# Shaping a nanobody against a RelE/StbE toxin

A lysine projects from a helix of the target, a Corynebacterium addiction module toxin of the RelE/StbE family, and meets acidic side chains from the starting nanobody. Around it lie a largely basic helical surface and an exposed strand edge. Every structure and outcome here is computed, and none comes from a binding experiment.

Target sequence: MDYNIAFTRQAKRELQKIHQGNRKQYQRIKRAIGGLAKDPYPPGSIALSGRSGRRIRVGNYRVLYSVEEQEVLVEVFTVGARGNVYKR

Starting nanobody: EVKLVESGGGLVQPGGSLRLSCAASGFKFDTDDAGWYRQTPGKQRDLVADIGDDDRPDYGDSVKGRFTISRDNTKNTVYLQMNSLKPEDTAVYYCARDEEYGDIFIMYWGQGTQVTVSS

Backbone model:
């Protein structure tokens, strides 16, 4: 089952900054996000504490997303470095 | 409605070349990232090449120097020129593009085009 992938405007802006500053990390992050289409619950995906959604790790970056099972949709709402997403 | 149609796949011998096309309709003239992915049975779709709004291309390590992504905004089409093809390039190739809807962007895929590299 292939989920559709959506991005919030914030997540798109964050990805664009990463693309401009670190192309290798951008590719790794895009590959990981693409993998969520086939399996939104890969190894290392965990539920967020204190809010809805999940996260995966890609090197020093975190991808925060929600899974809308009825719509068959993964929505990426944050991409950021480890230290910046800790207190959310 | 947004639609992506891939073409240009086929059977080719090792060392040969193919040019894939991804024609888009329903997108705005100035679009965000576009890319080519490929998939073999039982595996995830791998990013092969992408091109952003800055027209800077980027490639996966296994295809650098052999593949070239480009786009023609007057035709709303993205291309993948594939040279020096190897059997390990055999896969279904998909193009993907984003489309903005209010505060979100949805990534759309084409149906894919088969590329087979075999003697």
């Amino acid at each position: 089952m292939d989920y559709n992938i959506a991005f919030t405007r914030q997540a798109k802006r964050e990805l664009q900054k990463i693309h401009q500053g670190n192309r290798k990390q951008y590719q790794r992050i895009k590959r990981a996000i693409g993998g969520l289409a086939k399996d939104p619950y890969p190894p290392g995906s965990i539920a967020l504490s204190g809010r809805s959604g999940r996260r995966i790790r890609v090197g020093n970056y975190r991808v925060l997303y929600s899974v809308e099972e009825q719509e068959v949709l993964v929505e990426v709402f944050t991409v950021g470095a480890r230290g910046n997403v800790y207190k959310r | 409605e947004v639609k992506l149609v891939e073409s240009g796949g086929g059977l080719v011998q090792p060392g040969g070349s193919l040019r894939l096309s991804c024609a888009a309709s329903g997108f705005k003239f100035d679009t965000d990232d576009a890319g080519w992915y490929r998939q073999t049975p039982g595996k995830q779709r791998d990013l092969v090449a992408d091109i952003g709004d800055d027209d800077r291309p980027d490639y996966g390590d296994s295809v650098k120097g052999r593949f070239t992504i480009s786009r023609d905004n007057t035709k709303n089409t993205v291309y993948l020129q594939m040279n020096s093809l190897k059997p390990e390039d055999t896969a279904v190739y998909y193009c993907a593009r984003d489309e903005e809807y209010g505060d979100i962007f949805i990534m759309y895929w084409g149906q894919g085009t088969q590329v087979t590299v075999s003697s």

Numbering runs sequentially along each chain and follows no antibody scheme. Residues belong to the nanobody unless marked as the target's. Each round mutates the parent, meaning the best design so far.

## Round 1: D98→E and G102→P

In CDR3, D98 forms a salt bridge with target K12, and the G102 backbone hydrogen-bonds to target R9. Mutating both leaves predicted binding about the same, so the parent stays.

The longer E98 reaches target K30 as well as K12, and P102 keeps the backbone bond. D103 loses its backbone bond to target R9, so gains and losses may cancel.

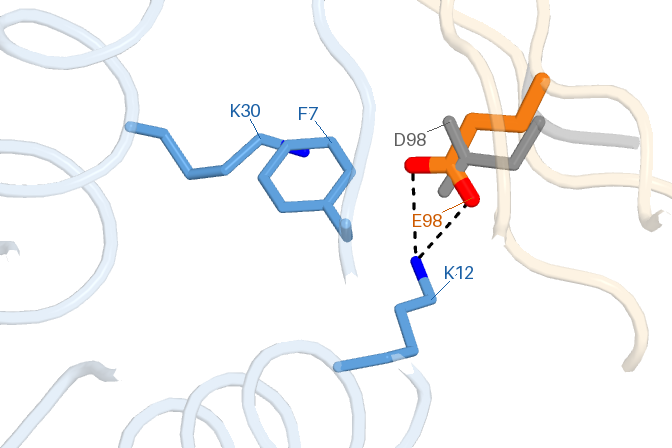
D98→E beside target F7, K12 and K30, with the old side chain gray, the new one orange and target residues blue. These views use one predicted model apiece and draw its polar contacts as dashes; the text counts only contacts that most of the models share.

## Round 2: G52→H, R56→E and I104→R

In CDR2, G52 has no steady contact, and R56 lies against the similarly charged target R23. I104 in CDR3 grazes target F7, T8 and E75. The variant is predicted to bind better and becomes the parent.

H52 rests against target H19 and Y26, hydrogen-bonding to the tyrosine. E56 removes the positive-positive pairing, and R104 forms salt bridges with target E68 and E75. Better charge matching and a filled gap probably help, although no single mutation can take the credit.

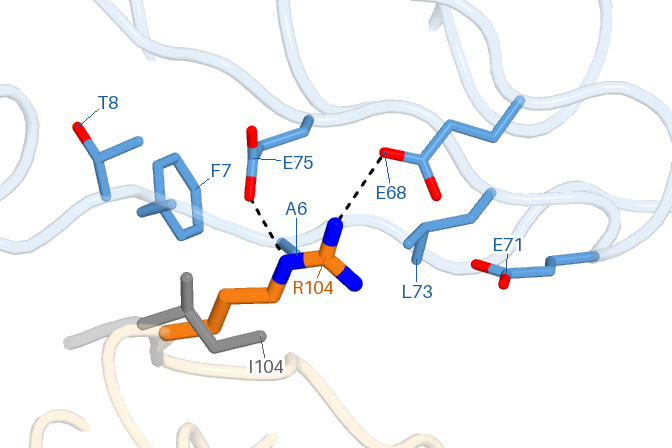
I104→R near target A6, E68, L73 and E75.

## Round 3: D33→L, E56→L and D58→Q

D33 in CDR1 pairs with target K12. E56 only brushes target H19 and R23, whereas D58 hydrogen-bonds to the former and forms a salt bridge with the latter. The mutations are predicted to destabilize the complex and are dropped.

Q58 still bonds to target H19, but the salt bridges at positions 33 and 58 vanish, and neither leucine packs firmly. Removing acids opposite a basic surface is the likely cost.

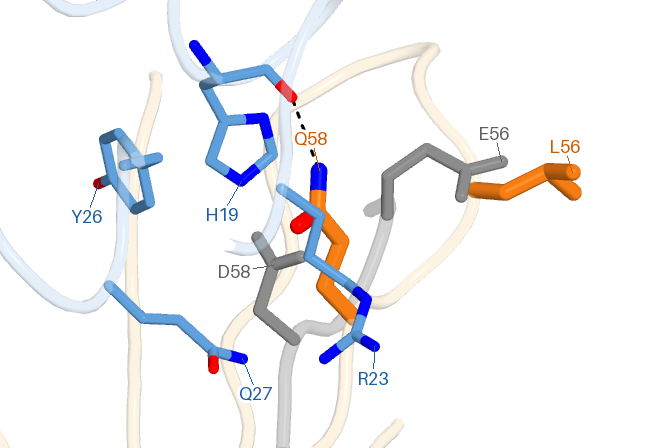
D58→Q and E56→L with target H19, R23, Y26 and Q27.

## Round 4: R104→E and F105→R

R104 pairs with target E68 and E75. F105 bonds backbone to backbone with target F7 and lies against target R9 and K12. This variant is predicted to bind far worse, and the parent stands.

No reliable pose emerges, so new contacts are unknown. Plausibly, each mutation puts a charge next to its own kind.

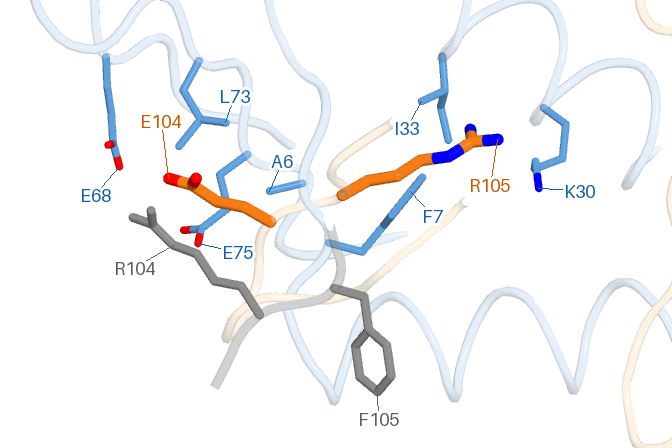
R104→E and F105→R laid onto the parent's pose, near target F7, K30, E68 and E75.

## Round 5: E56→Q, D98→E and E100→W

E56 sits at the fringe of the interface, while D98 and E100 form salt bridges with target K12 and R9, respectively. Predicted binding is worse, and the mutations are discarded.

E98 again reaches target K12 and K30. W100 leans on target R9 but cannot balance its charge, and H52 loses its hydrogen bond to target Y26. These losses may outweigh the added reach.

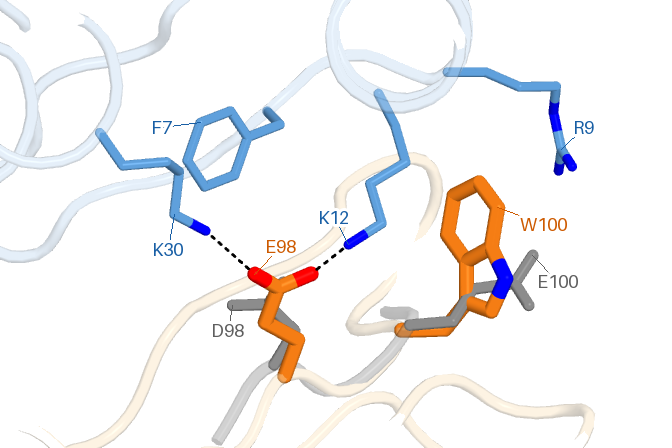
D98→E and E100→W with target R9, K12 and K30.

## Round 6: D58→I and R104→N

D58 engages target H19 and R23, and R104 engages target E68 and E75. Replacing both is predicted to destabilize the complex greatly, so the parent is retained.

The variant cannot be placed with confidence. Giving up salt bridges in separate parts of the interface is a reasonable explanation.

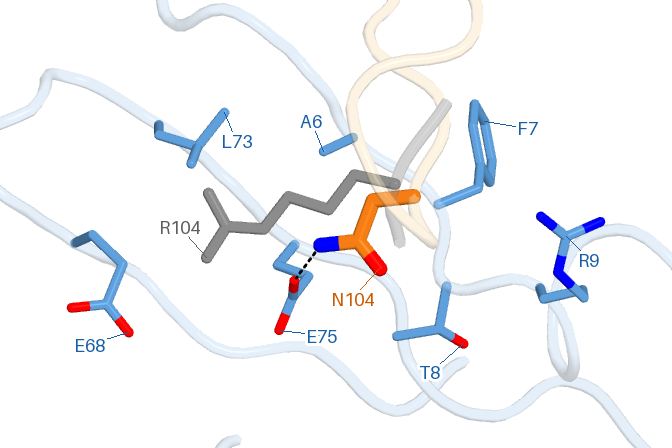
R104→N near target A6, E68 and E75.

## Round 7: D98→E and G102→P

In the current parent, D98 pairs with target K12, and G102 only skims target R9. The variant is predicted to bind far better, and both mutations are carried forward.

E98 bridges target K12 and K30, and D32 also pairs with target K12. The Y101 and P102 backbones hydrogen-bond to target R9, perhaps because proline steadies the loop.

The same pair makes no difference in round 1. There, G102 already bonds to target R9, whereas here proline restores a bond lost in round 2. A mutation's value appears to depend on its background.

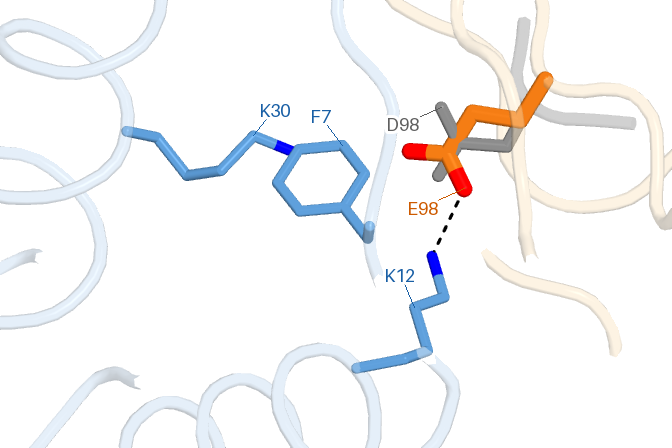
D98→E with target F7, K12 and K30.

## Round 8: F29→S and F105→V

F29 in CDR1 makes no lasting contact, while F105 packs against target F7, R9 and K12. Predicted binding is essentially unchanged, and the parent stays.

V105 keeps the backbone bond to target F7 but gives up the ring's packing. New contacts, L47 with target K30 and I106 with target A6, may compensate.

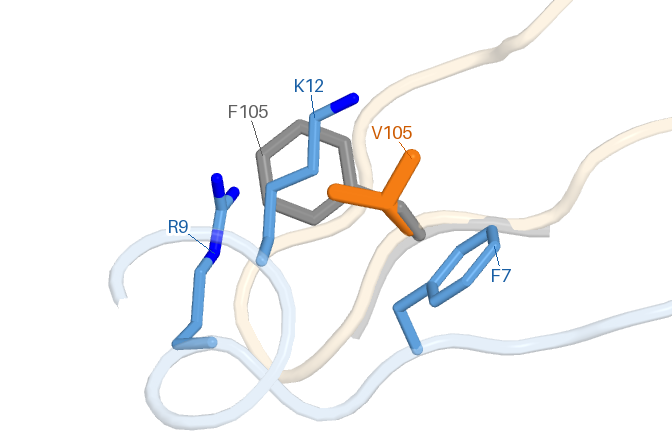
F105→V beside target F7, R9 and K12.

## Round 9: T31→N, P57→T and F105→V

T31 has no steady partner, P57 lightly touches target R23, and F105 lies against target F7, R9 and K12. The combination is predicted to bind far worse and is set aside.

V105 again loses packing, while the T57 backbone bonds to target R23. Since valine is tolerated in round 8, the contacts do not readily explain so large a drop. Losing proline may loosen CDR2.

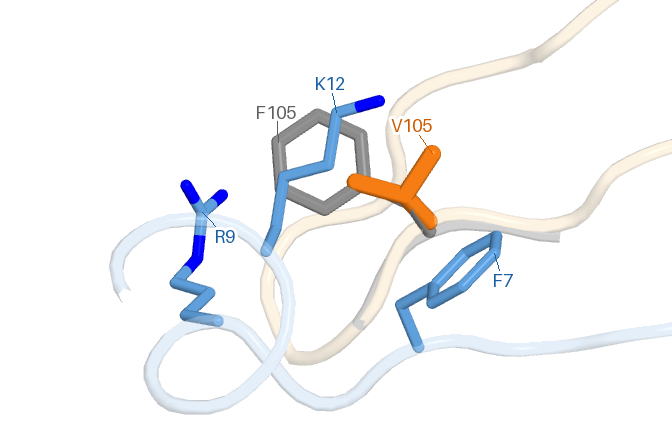
F105→V with target F7, R9 and K12.

## Round 10: Y101→N and I106→L

The Y101 backbone bonds to target R9, and I106 grazes target N4, I5, A6 and L73. These mutations are predicted to destabilize the complex strongly, so neither is kept.

N101 preserves the backbone bond and L106 packs against target A6, but R104 loses its salt bridge with target E68. Leucine favors strand geometry less than isoleucine does, which might matter more than these modest contact changes.

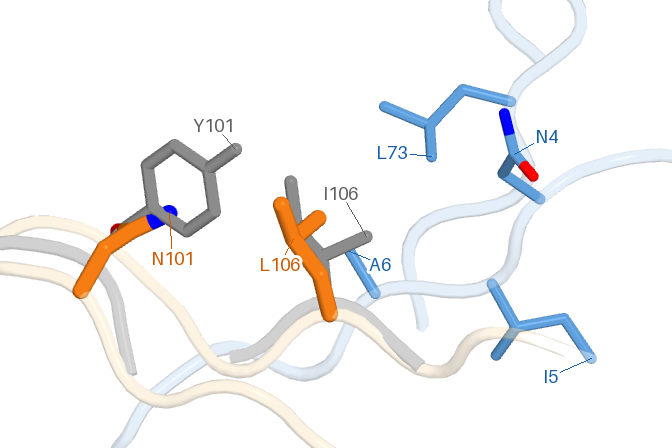
Y101→N and I106→L with target N4, I5, A6 and L73.

## Round 11: F29→S and E99→N

Neither F29 in CDR1 nor E99 in CDR3 contacts the target consistently. The mutations are predicted to stabilize the complex, giving a new parent.

S29 and N99 make no steady contact either. I106 settles against target A6, while salt bridges from D32, E56 and E98 to target K12, R23 and K30, respectively, disappear. The contacts do not explain the gain, which may come indirectly from loop shape.

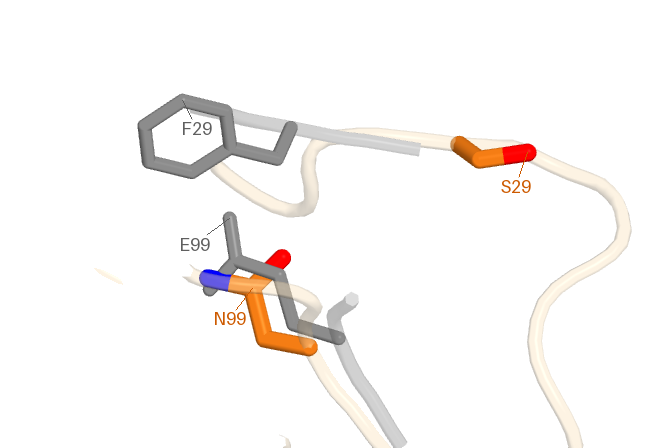
F29→S and E99→N, with the earlier nanobody laid onto the new pose and no target residue close enough to draw.

## Round 12: D50→Y, D58→Y and Y59→S

In CDR2, D50 engages target Y26 and K30, D58 engages target H19, R23 and Y26, and the Y59 backbone bonds to target Q27. The variant is predicted to bind about as well as the parent, which is retained.

Y58 and S59 make little contact, but Y50 spreads over target Y26, Q27 and K30, and H52 regains its bond to target Y26. Aromatic packing may offset the lost polar contacts.

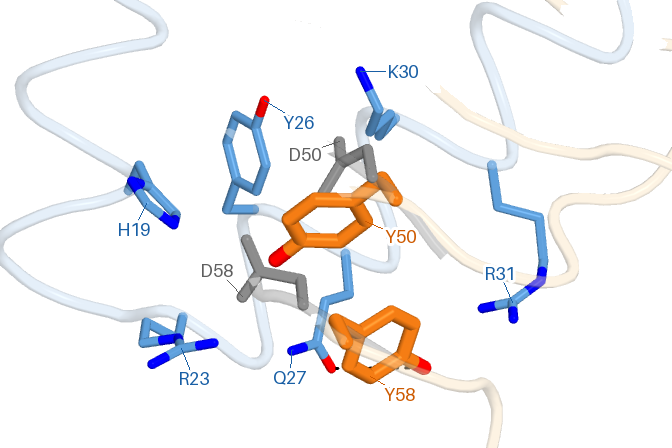
D50→Y and D58→Y near target R23, Y26, Q27 and K30.

## Round 13: T31→N, E100→P and F105→V

T31 lacks a steady contact, E100 pairs with target R9, and F105 covers target R9 and K12. The variant is predicted to bind worse and is dropped.

P100 loses touch with the target, and V105 keeps only its backbone bond. Withdrawing both side chains from target R9 probably costs more than a new salt bridge between D61 and target K24 returns.

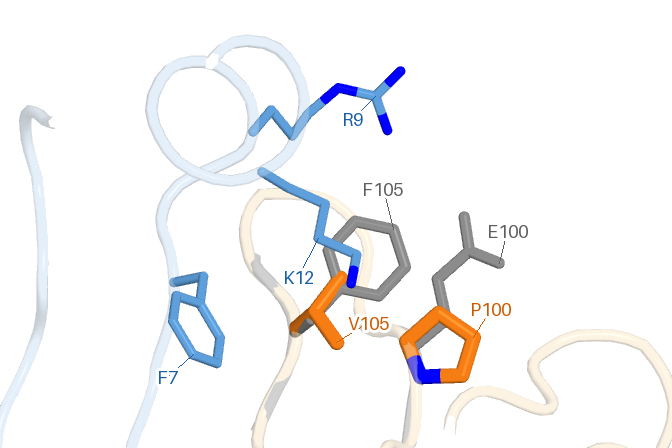
E100→P and F105→V with target F7, R9 and K12.

## Round 14: E56→I and Y101→L

E56 brushes target H19 and R23, and Y101 bonds to target R9 through its backbone. The pair is predicted to destabilize the complex, so the parent remains.

L101 keeps that bond, and I56 finds no partner. Packing is lost between D58 and target Y26 and between I106 and target A6, suggesting an indirect shift in fit.

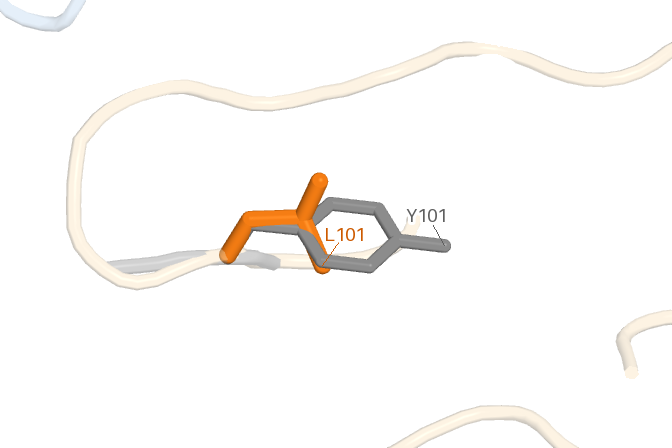
Y101→L, with no target residue near enough to draw.

## Round 15: E56→Q, F105→Y and I106→V

E56 is peripheral, F105 lies against target R9 and K12, and I106 rests on target A6. Predicted binding holds level, and the parent is unchanged.

Y105 preserves the ring's packing and adds a hydrogen bond to target R9, while the smaller V106 only grazes the strand and Q56 has no steady contact. These conservative changes seem to balance.

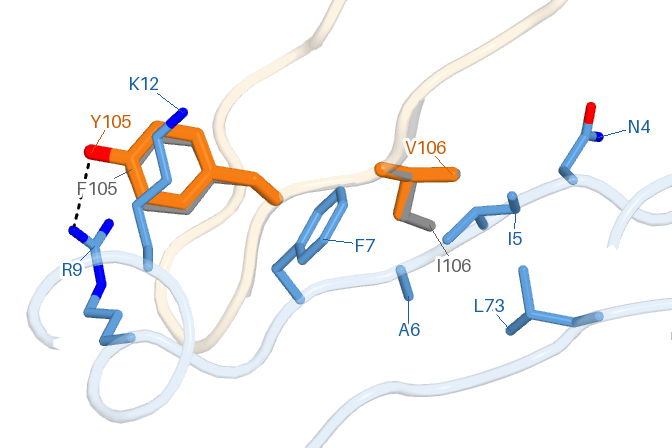
F105→Y and I106→V near target A6, F7, R9 and K12.

## Round 16: M107→K and Y108→H

M107 pairs its backbone with target I5 and packs against it, while Y108 rests on target N4. The variant is predicted to bind far worse and is discarded.

Its pose is too uncertain to read contacts from. A lysine beside hydrophobic target I5 could disrupt the strand pairing, though the histidine may contribute too.

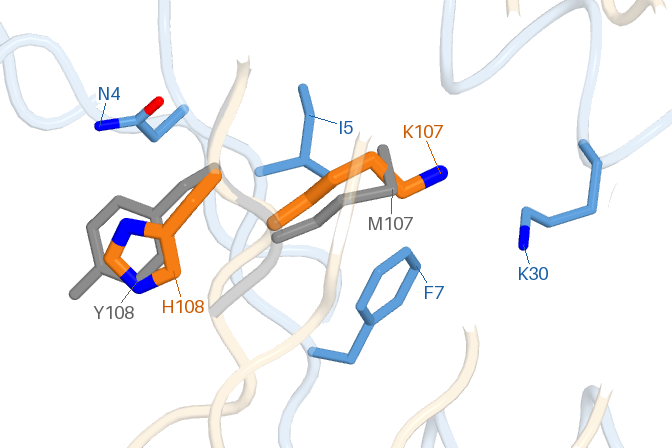
M107→K and Y108→H laid onto the parent's pose, with target N4, I5, F7 and K30.

## Round 17: R104→S and I106→L

R104 bridges target E68 and E75, and I106 contacts target A6. The mutations are predicted to destabilize the complex severely, and the parent stands.

L106 still packs against target A6, but S104 merely skims target F7, T8 and R9. The missing salt bridges are a likely cause, although leucine also features in the large loss of round 10.

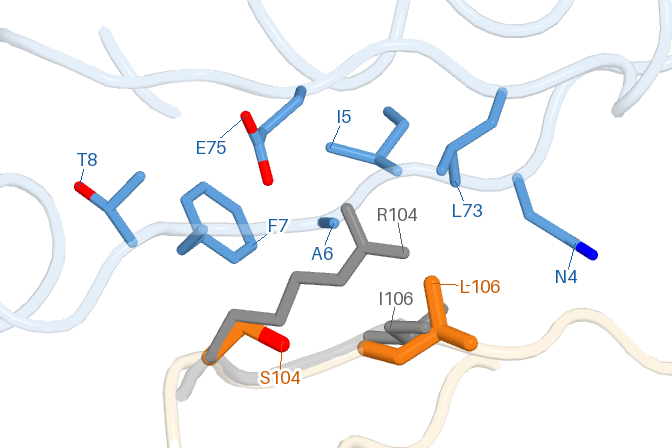
R104→S and I106→L near target A6, F7, T8 and E75.

## Round 18: D50→L, Y101→W and P102→W

D50 hydrogen-bonds to target Y26 and pairs with target K30, while the Y101 and P102 backbones hold target R9. Predicted binding is far worse, so the mutations are not kept.

L50 touches the same residues without the polar bonds. W102 keeps its backbone bond, but W101 loses contact. Because round 12 tolerates losing D50, distortion of CDR3 by the bulky rings is a plausible contributor.

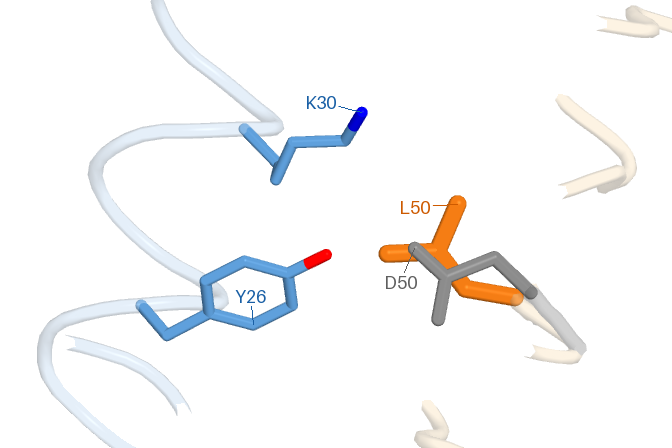
D50→L beside target Y26 and K30.

## The resulting design

The best design comes from round 11 and is predicted to bind far better than the start, with a confidently modelled interface. It carries F29→S, G52→H, R56→E, D98→E, E99→N, G102→P and I104→R.

Final sequence: EVKLVESGGGLVQPGGSLRLSCAASGFKSDTDDAGWYRQTPGKQRDLVADIHDDDEPDYGDSVKGRFTISRDNTKNTVYLQMNSLKPEDTAVYYCARENEYPDRFIMYWGQGTQVTVSS

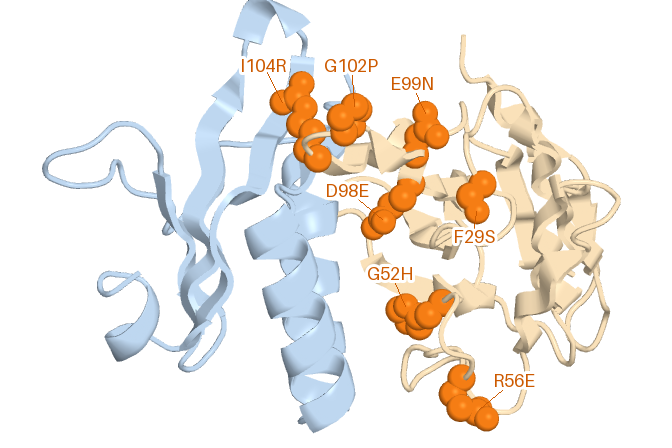
The final complex, with the target pale blue, the nanobody pale orange and side chains that differ from the start as orange spheres.

## What this target wants from a binder

The predictions favor a CDR3 that runs along the target's strand, with the backbones of positions 105 and 107 bonded to target F7 and I5. Phenylalanine or tyrosine suits 105, a β-branched residue suits 106, and methionine and tyrosine suit 107 and 108. Arginine at 104 matches target E68 and E75.

Opposite the basic helices, they favor acids: D33 and E98 for target K12, E100 for target R9, D58 for target R23 and D50 for target K30, although the last two can give way to tyrosines in one combination. Histidine at 52 fits against target H19 and Y26, and proline at 102 works alongside E98 once the round 2 mutations are present.

The predictions argue against like charges facing each other, aliphatic replacements for the interface acids, leucine at 106, lysine at 107 and replacing Y101 or R104. Each preference is inferred from mutations made in combination and may shift in another parent.